Minibinder mutations at the interface with Portal protein B

The starting design is a 79-residue, three-helix minibinder that lies along an extended, partly helical stretch of Portal protein B and reaches onto a group of its strands. All structures and binding effects here are predictions from computer models of the interface, not measurements.

Target sequence: MNDAVANIPQPADGKSLTPDDVRPMLEQMVKEAVSHIHVPRDGRDYDPDVLQKAVLDAVSALPAPQDGRDATALEILPAIDDQKSFPRGTYATHQGGLWRAYEKTHGMRGWECLVDGVADIDVSMTGERLFSVVVRQSSGQRTEKTFSLPVMLYRGVFRAGETYHPGDTVTWGGSLWHCNSMTEDKPGEAHSSAWTLAAKRGRDAGGGK

Starting binder sequence: DDDDEEYEERIFEPLAKPFQAVLQLIDDYRDDLDYEERREYAEIVLEQLEEVSEAFPSEKYQRKIRELSAIANHLGSNQ

The predicted pose of the binder on its target:
């Protein structure tokens, strides 16, 4: 089993490394730090304390952050606390999305959305047969889609003079009739195709309404 | 299983830290790195995260892996 320890060169003259000093070696430092990661084939064989030490050794081999944070690993905060200020490079989840501080934050200022998320979904009936779906995303994007469904609505016994709409169902002559298109026609008229026979009246029981 | 989930948490949290440290390093130098360098480093991280994903099937850990992958993709993007 190979548990290679990442090494970062120490300055020969005792001076601290600057970002420009370490940049040419960044690829090697990334590879060395990641090489301490051994995904267990059988998780029962690994000792958590040994793994934690290997991780801490890998992290300690990395240069200190330039913004004054500890040299500890990046954390993804579970939420943005708008009562605090966070340094550049802080990550947080917020309203279903993933956000990053692009500068020192002040309230909600200084945060950018990296991965949009769904903050809210609202489904409403805006009319008897009209529906709206609104999706509000973490970034503030809002998408609304509307559609209609000819939802079946029983209107009772057919009444002359009333206007019926697609999806309406009426009783006429003991049978159920389904409205296909807007009409005042009586169900079953020869010149009209607005009604479809939905259920024929029964022979034995008389069913009747 | 409860025992499997407790074991995974004990192992997963220490395994995630090197990824977080590497991503923080890339982020700290993002303004000094060109696109090709950032993409290369992000790909190294993403390849290793795929191996971790295979080992930790619980949705809790999959969500964290997706978050780390999203950060790597962001850092390796041309934006």
């Amino acid at each position: 089993m190979n548990d290679a320890v990442a090494n970062i060169p120490q300055p020969a003259d005792g001076k601290s490394l600057t970002p420009d000093d370490v940049r040419p070696m960044l690829e090697q430092m990334v590879k060395e730090a990641v090489s301490h990661i051994h995904v267990p084939r059988d998780g029962r064989d690994y000792d958590p304390d040994v793994l934690q030490k290997a991780v801490l050794d890998a992290v300690s081999a990395l240069p200190a952050p330039q913004d004054g944070r500890d040299a500890t690993a990046l954390e993804i905060l579970p939420a943005i606390d708008d009562q605090k200020s966070f340094p550049r490079g802080t990550y947080a989840t917020h309203q279903g999305g993933l956000w990053r501080a692009y500068e020192k934050t002040h309230g909600m200022r200084g945060w950018e959305c990296l991965v949009d998320g769904v903050a809210d979904i609202d489904v409403s009936m805006t009319g008897e047969r009209l529906f709206s779906v609104v999706v509000r995303q973490s970034s503030g994007q809002r998408t609304e889609k509307t559609f209609s469904l000819p939802v079946m609505l029983y209107r009772g016994v057919f009444r002359a003079g009333e206007t019926y709409h697609p999806g309406d169902t009426v009783t006429w002559g003991g049978s159920l009739w389904h409205c296909n298109s807007m009409t005042e026609d009586k169900p079953g008229e020869a010149h009209s195709s607005a009604w479809t026979l939905a259920a024929k009246r029964g022979r034995d029981a008389g069913g009747g309404k | 299983d409860d025992d499997d989930e407790e074991y995974e948490e004990r192992i997963f949290e220490p395994l995630a830290k090197p990824f977080q440290a590497v991503l923080q390093l890339i982020d700290d130098y993002r303004d000094d790195l060109d696109y090709e360098e950032r993409r290369e480093y992000a790909e190294i991280v993403l390849e290793q995260l795929e191996e971790v994903s295979e080992a930790f099937p619980s949705e809790k850990y999959q969500r964290k892996i997706r978050e780390l992958s999203a950060i790597a993709n962001h850092l390796g993007s041309n934006q």

Target residues are always labelled as such, and all others belong to the binder. Helix 1 makes most of the contacts, setting F19, V22 and L25 against hydrophobic target side chains, while D27, D28 and D31 pair with target R100, R69 and R88, respectively. Helix 2 rests on the helix running through target L26 and V34, and helix 3 covers target I76, Y91, L98 and L114. Each design is made from, and compared with, the best so far, called the incumbent.

Design 1. K17T and D32L both alter helix 1, where K17 has no steady partner and D32 hydrogen-bonds through its backbone to target R23. Predicted binding is reduced, and the starting design remains the incumbent. T17 only grazes target Q52 and A73, while L32 sits against target P19 and V22. The new hydrophobic contact may not repay the lost hydrogen bond, though either mutation could be responsible.

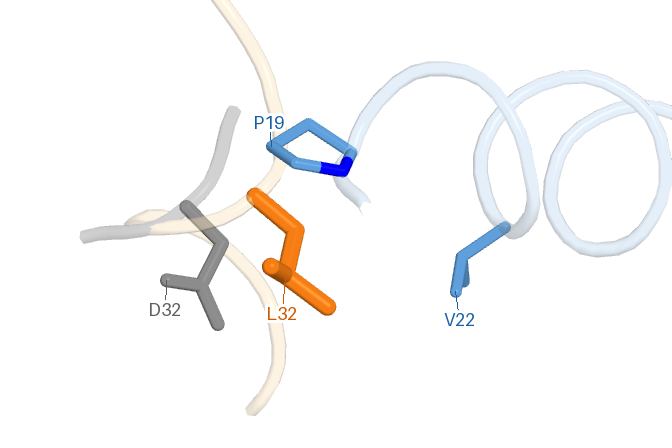
D32L near target P19 and V22, with the old binder laid onto the new pose, the old side chain gray, the new one orange and target residues blue. These views use one predicted model apiece and draw its polar contacts as dashes; some don't hold up in repeat predictions, and the text doesn't count them.

Design 2. E8K reverses a helix 1 charge that has no steady contact. Y41L replaces a helix 2 tyrosine that lies against target L26 and E27 and hydrogen-bonds to the latter's backbone. The modelled interface improves, and this becomes the incumbent. The binder shifts, with L41 settling among target L17, T18, P19 and V22, and K8 brushing target I37. Y7 gains a hydrogen bond to the backbone of target H36 and R10 a salt bridge to target D47, while binder V22 leaves target V30. The compact leucine plausibly suits this largely nonpolar patch, but neither mutation is tested alone.

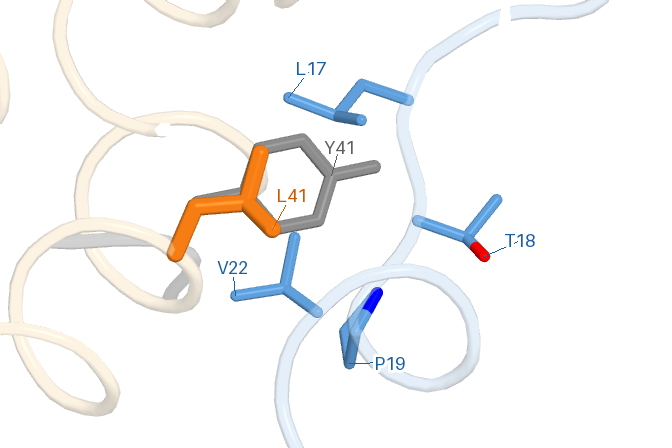
Y41L among target L17, T18, P19 and V22, with the old binder laid onto the new pose.

Design 3. E67N and A70R change helix 3, where E67 rests on target I76 and A70 just reaches target L98 and V115. Predicted binding is essentially unchanged, and neither is kept. N67 retains the contact with target I76, suggesting that it needs no charge. The longer R70 lies against target L98 and V115, but the extra contact brings no evident net benefit.

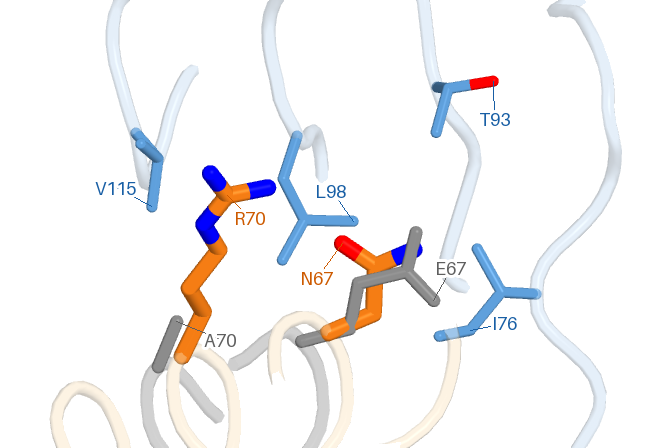
E67N and A70R with target I76, T93, L98 and V115.

Design 4. Q20K and D27E fall in helix 1. Q20 touches target L74 and hydrogen-bonds to its backbone through both main chain and side chain, while D27 hydrogen-bonds to target Y91 and pairs with target R100. The combination is computed to be favorable and is carried forward. K20 loses the side-chain bond but keeps the other contacts. E27 holds both partners and also reaches target G89, and nearby Y29 and D32 pick up target Q66. Glutamate's extra methylene may let the acid meet its partners more comfortably, although K20 could also contribute.

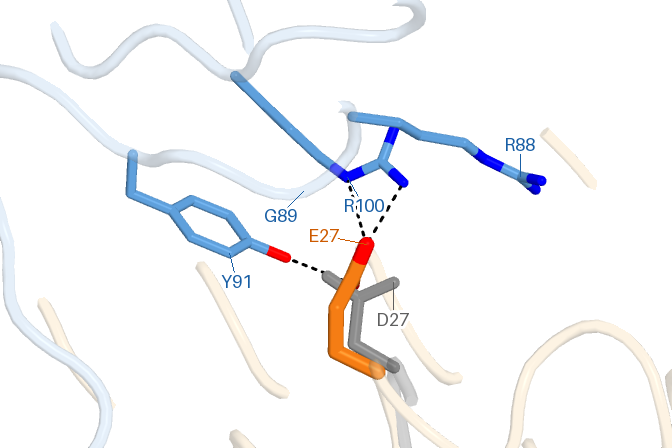
D27E with target R88, G89, Y91 and R100.

Design 5. E27W replaces the acid bound to target Y91 and R100. Y29I removes a ring that contacts target K15, S16, L17 and Q66 and hydrogen-bonds to the backbone of target A64. The modelled interface deteriorates sharply, so design 4 stays. The binder can no longer be placed reliably, leaving its new contacts unknown. Tryptophan is bulky and cannot form the salt bridge, which is one plausible cause.

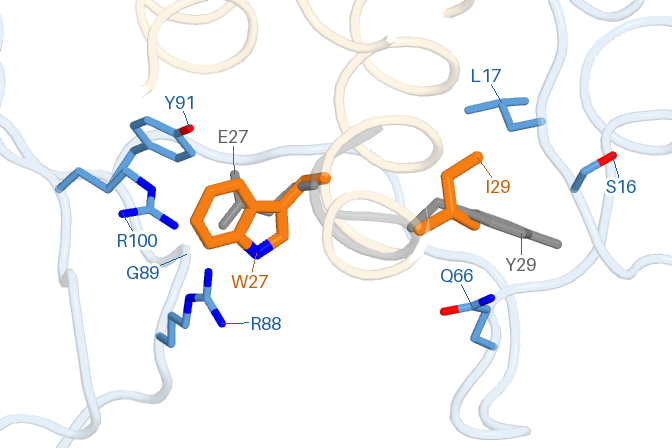
Y29I and E27W laid onto the earlier pose, with target S16, L17, Q66, Y91 and R100.

Design 6. L15W enlarges a leucine lying against target M29, V30 and A33, and D32N neutralizes an aspartate that hydrogen-bonds to target Q66. The pair is expected to reduce affinity greatly and is dropped. No dependable pose emerges. Asparagine can still hydrogen-bond, so crowding of the target helix by tryptophan is the simpler explanation, though the lost charge may matter too.

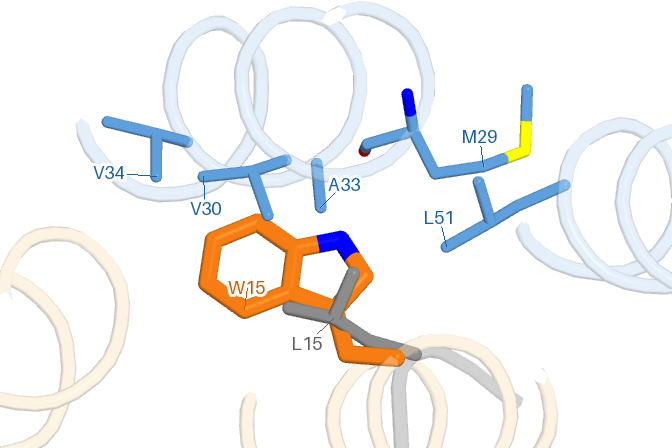
L15W laid onto the earlier pose, beside target M29, V30 and A33.

Design 7. Q24E puts a charge on a residue touching target L74, and H74L replaces the helix 3 ring that rests on target R100 and L114. Predicted binding is much reduced, and the incumbent stands. The binder's position is uncertain. The cost could come from an acid against a nonpolar side chain, or from losing a flat ring beside the arginine.

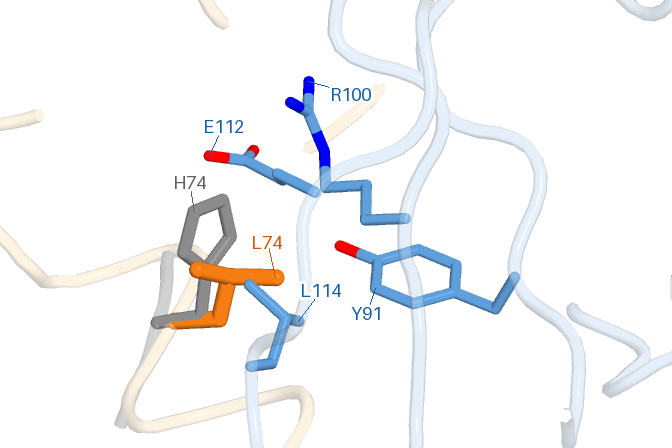
H74L laid onto the earlier pose, with target Y91, R100, E112 and L114.

Design 8. R10I removes an arginine that bridges target D47 and D49 and leans on target P48. L25F enlarges a leucine nestled among target L17, L62 and P63. Together they are computed to be strongly unfavorable, and neither is retained. There is no trustworthy pose to inspect, but isoleucine cannot pair with the acids, and phenylalanine may overfill the leucine's space.

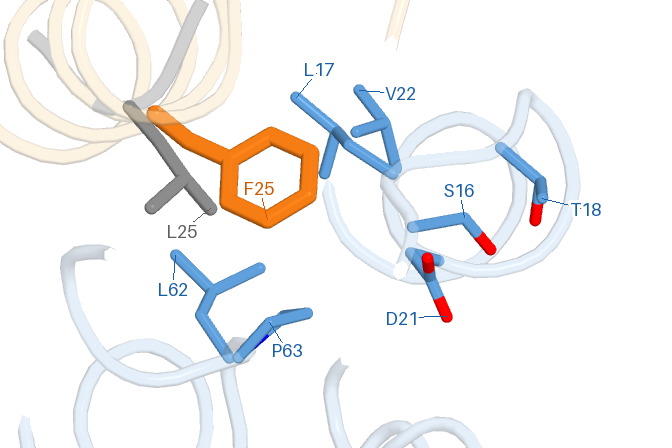
L25F laid onto the earlier pose, among target L17, V22, L62 and P63.

Design 9. D3E lengthens the acid paired with target R41, while I44Y puts a ring where isoleucine meets target P19 and R23. The modelled interface deteriorates badly, and the pair is discarded. The complex has no well-defined arrangement. Since D3E preserves the charge, tyrosine's bulk between the two helices seems the likelier problem.

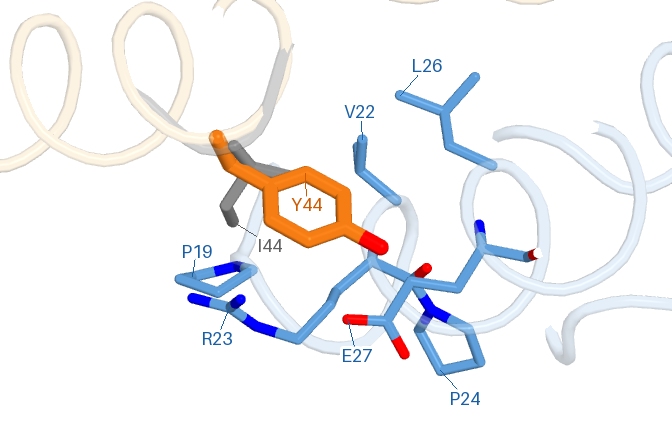
I44Y laid onto the earlier pose, against target P19, V22, R23 and L26.

Design 10. D3R reverses the charge facing target R41, and F19L shrinks a side chain lying on target L26 and V30. A large reduction in affinity is expected, leaving design 4 in place. Although no reliable contacts are available, repulsion between the arginines and thinner hydrophobic coverage are both reasonable explanations.

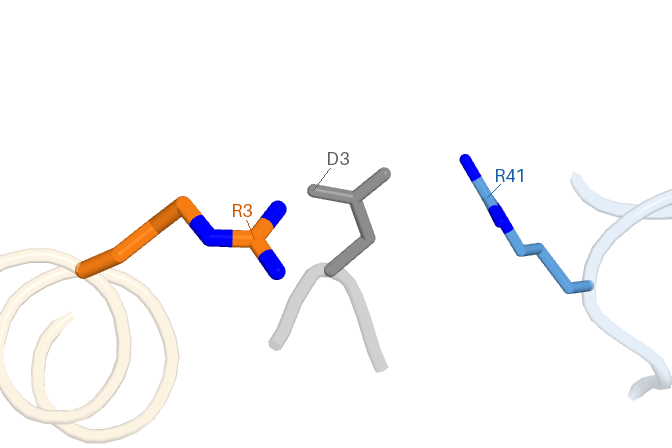
D3R laid onto the earlier pose, next to target R41.

Design 11. D31T removes the acid paired with target R88, and E47D shortens the helix 2 acid paired with target R23. Predicted binding is greatly reduced, and both are rejected. The binder finds no convincing placement. Two salt bridges may be compromised at once, one by loss of charge and the other by loss of reach.

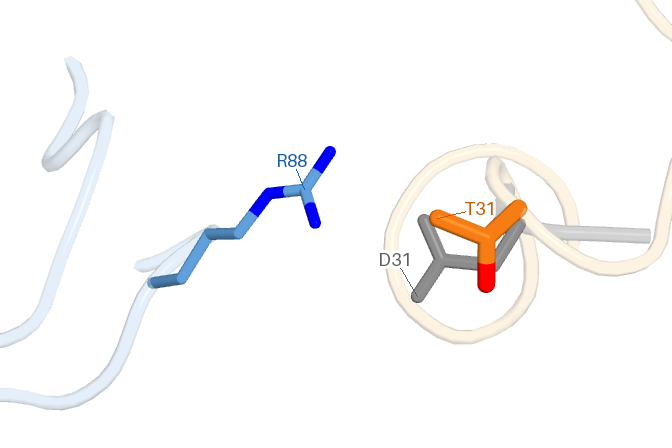
D31T laid onto the earlier pose, next to target R88.

Design 12. Y29R replaces the tyrosine spanning target K15 to L17, A64 and Q66, and H74F swaps the ring on target R100 and L114. The pair is computed to be about neutral, so the incumbent is retained. R29 only skims target S16, L17 and P63, whereas F74 keeps both of histidine's contacts. Unless the effects cancel, the tyrosine's contacts appear dispensable, which points toward E27W in design 5, although isoleucine at position 29 could carry its own cost.

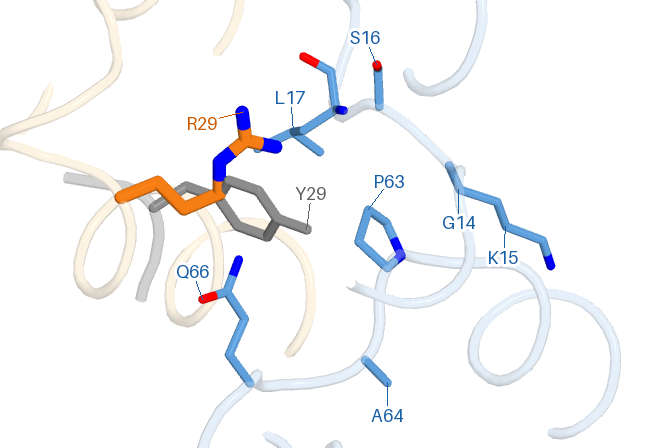
Y29R with target K15, S16, L17, P63, A64 and Q66.

Design 13. D3N and R10L neutralize the partner of target R41 and the partner of target D47 and D49, respectively. The modelled interface deteriorates markedly, and neither is adopted. N3 has no steady contact, and L10 keeps only the packing against target P48. The binder shifts, D1 loses target R41, and Y7 loses target H36 and P48. The salt bridges seem to hold this end of helix 1 in register, consistent with designs 8 and 10.

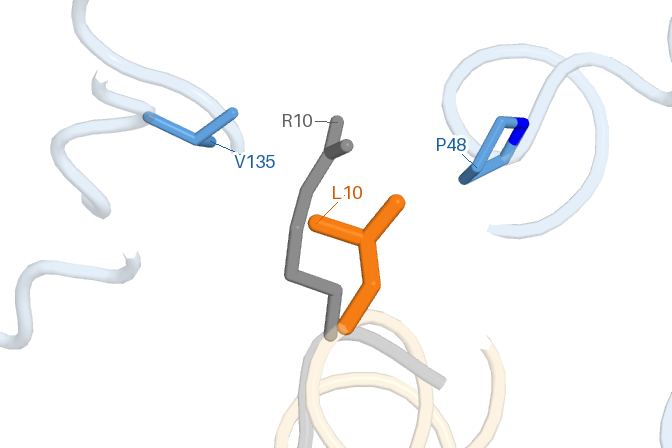
R10L with target P48 and V135, the old binder laid onto the new pose.

Design 14. D32T changes the residue hydrogen-bonded to target Q66, and H74M substitutes a flexible chain for the ring on target R100 and L114. These mutations are expected to reduce affinity substantially and are set aside. The pose is unresolved. Methionine, like leucine, lacks the flat face shared by histidine and phenylalanine, but every design that replaces D32 has also lost ground, so the cause is ambiguous.

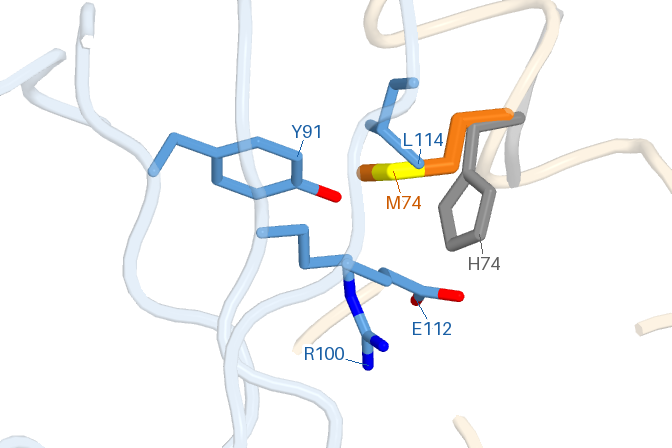
H74M laid onto the earlier pose, with target Y91, R100, E112 and L114.

Design 15. E27Q removes the charge facing target Y91 and R100 while preserving shape, and L75Y enlarges a helix 3 residue in slight contact with target Y91. Predicted binding is severely reduced, and the incumbent holds. No credible pose is found. As in design 5, loss of the salt bridge to target R100 is a likely factor, though the added tyrosine may crowd the same region.

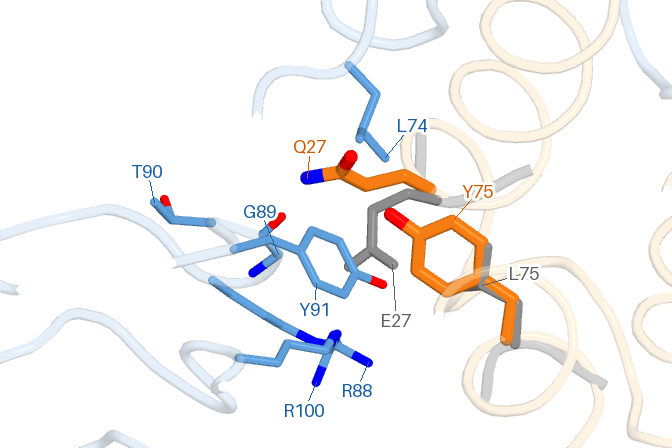
E27Q and L75Y laid onto the earlier pose, with target G89, Y91 and R100.

Design 16. L15F introduces a ring where leucine meets target M29, V30 and A33, and D28S removes the acid paired with target R69. The result is computed to be highly unfavorable and is not kept. The model cannot position the binder with confidence. Together with design 6, this suggests limited room at position 15, although the missing salt bridge could also account for it.

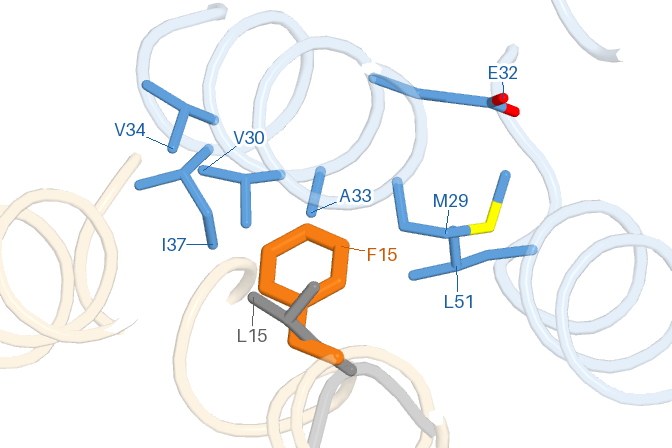
L15F laid onto the earlier pose, beside target M29, V30, A33 and L51.

Design 17. V22L lengthens a binder valine that touches target V22 and L26, and H74Y places a phenol where histidine meets target R100 and L114. The modelled interface deteriorates greatly, and both are dropped. No clear binding mode remains. Phenylalanine is tolerated at position 74 in design 12, so the trouble presumably lies in tyrosine's hydroxyl or in leucine's extra bulk at position 22.

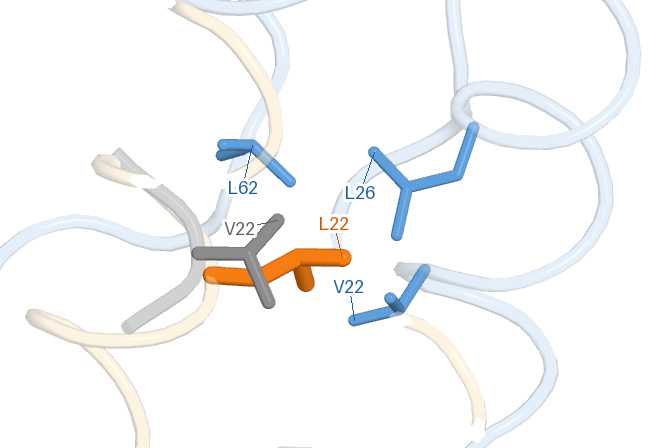
Binder V22L laid onto the earlier pose, with target V22, L26 and L62.

The best design overall is design 4, which carries E8K, Q20K, D27E and Y41L. Its predicted binding is far better than that of the starting design, and its interface is modelled with confidence.

Final binder sequence: DDDDEEYKERIFEPLAKPFKAVLQLIEDYRDDLDYEERRELAEIVLEQLEEVSEAFPSEKYQRKIRELSAIANHLGSNQ

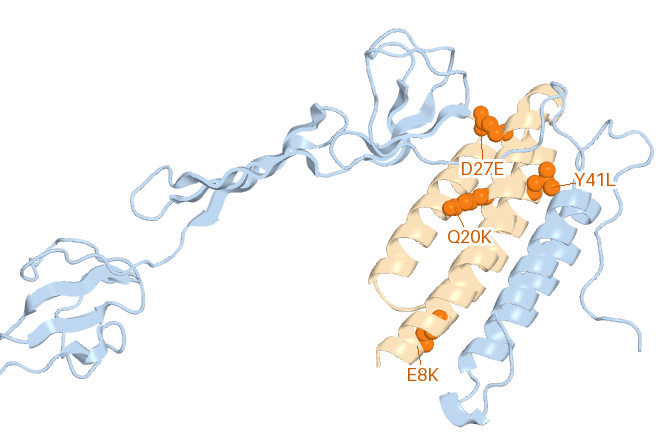
The whole final complex, with the target pale blue, the binder pale orange and side chains that differ from the start as orange spheres.

The predictions favor a long helix with a hydrophobic middle and complementary charges at both ends, although paired mutations make each positional preference an inference. In the middle, L15, F19, V22 and L25 cover nonpolar side chains from target L17 to A33, supported by compact aliphatic residues at positions 41 and 44. At one end, the favored pattern is aspartate at position 3 for target R41 and arginine at 10 for target D47 and D49. At the other, it is glutamate at 27 for target Y91 and R100, acids at 28 and 31 for target R69 and R88, and aspartate at 32 for target Q66. Histidine or phenylalanine suits position 74, against target R100 and L114.

Positions 29, 67 and 70 accept some change without predicted gain. The predictions argue against neutralizing or reversing these salt-bridging charges, and against adding bulk at positions 15, 22, 25 and 44.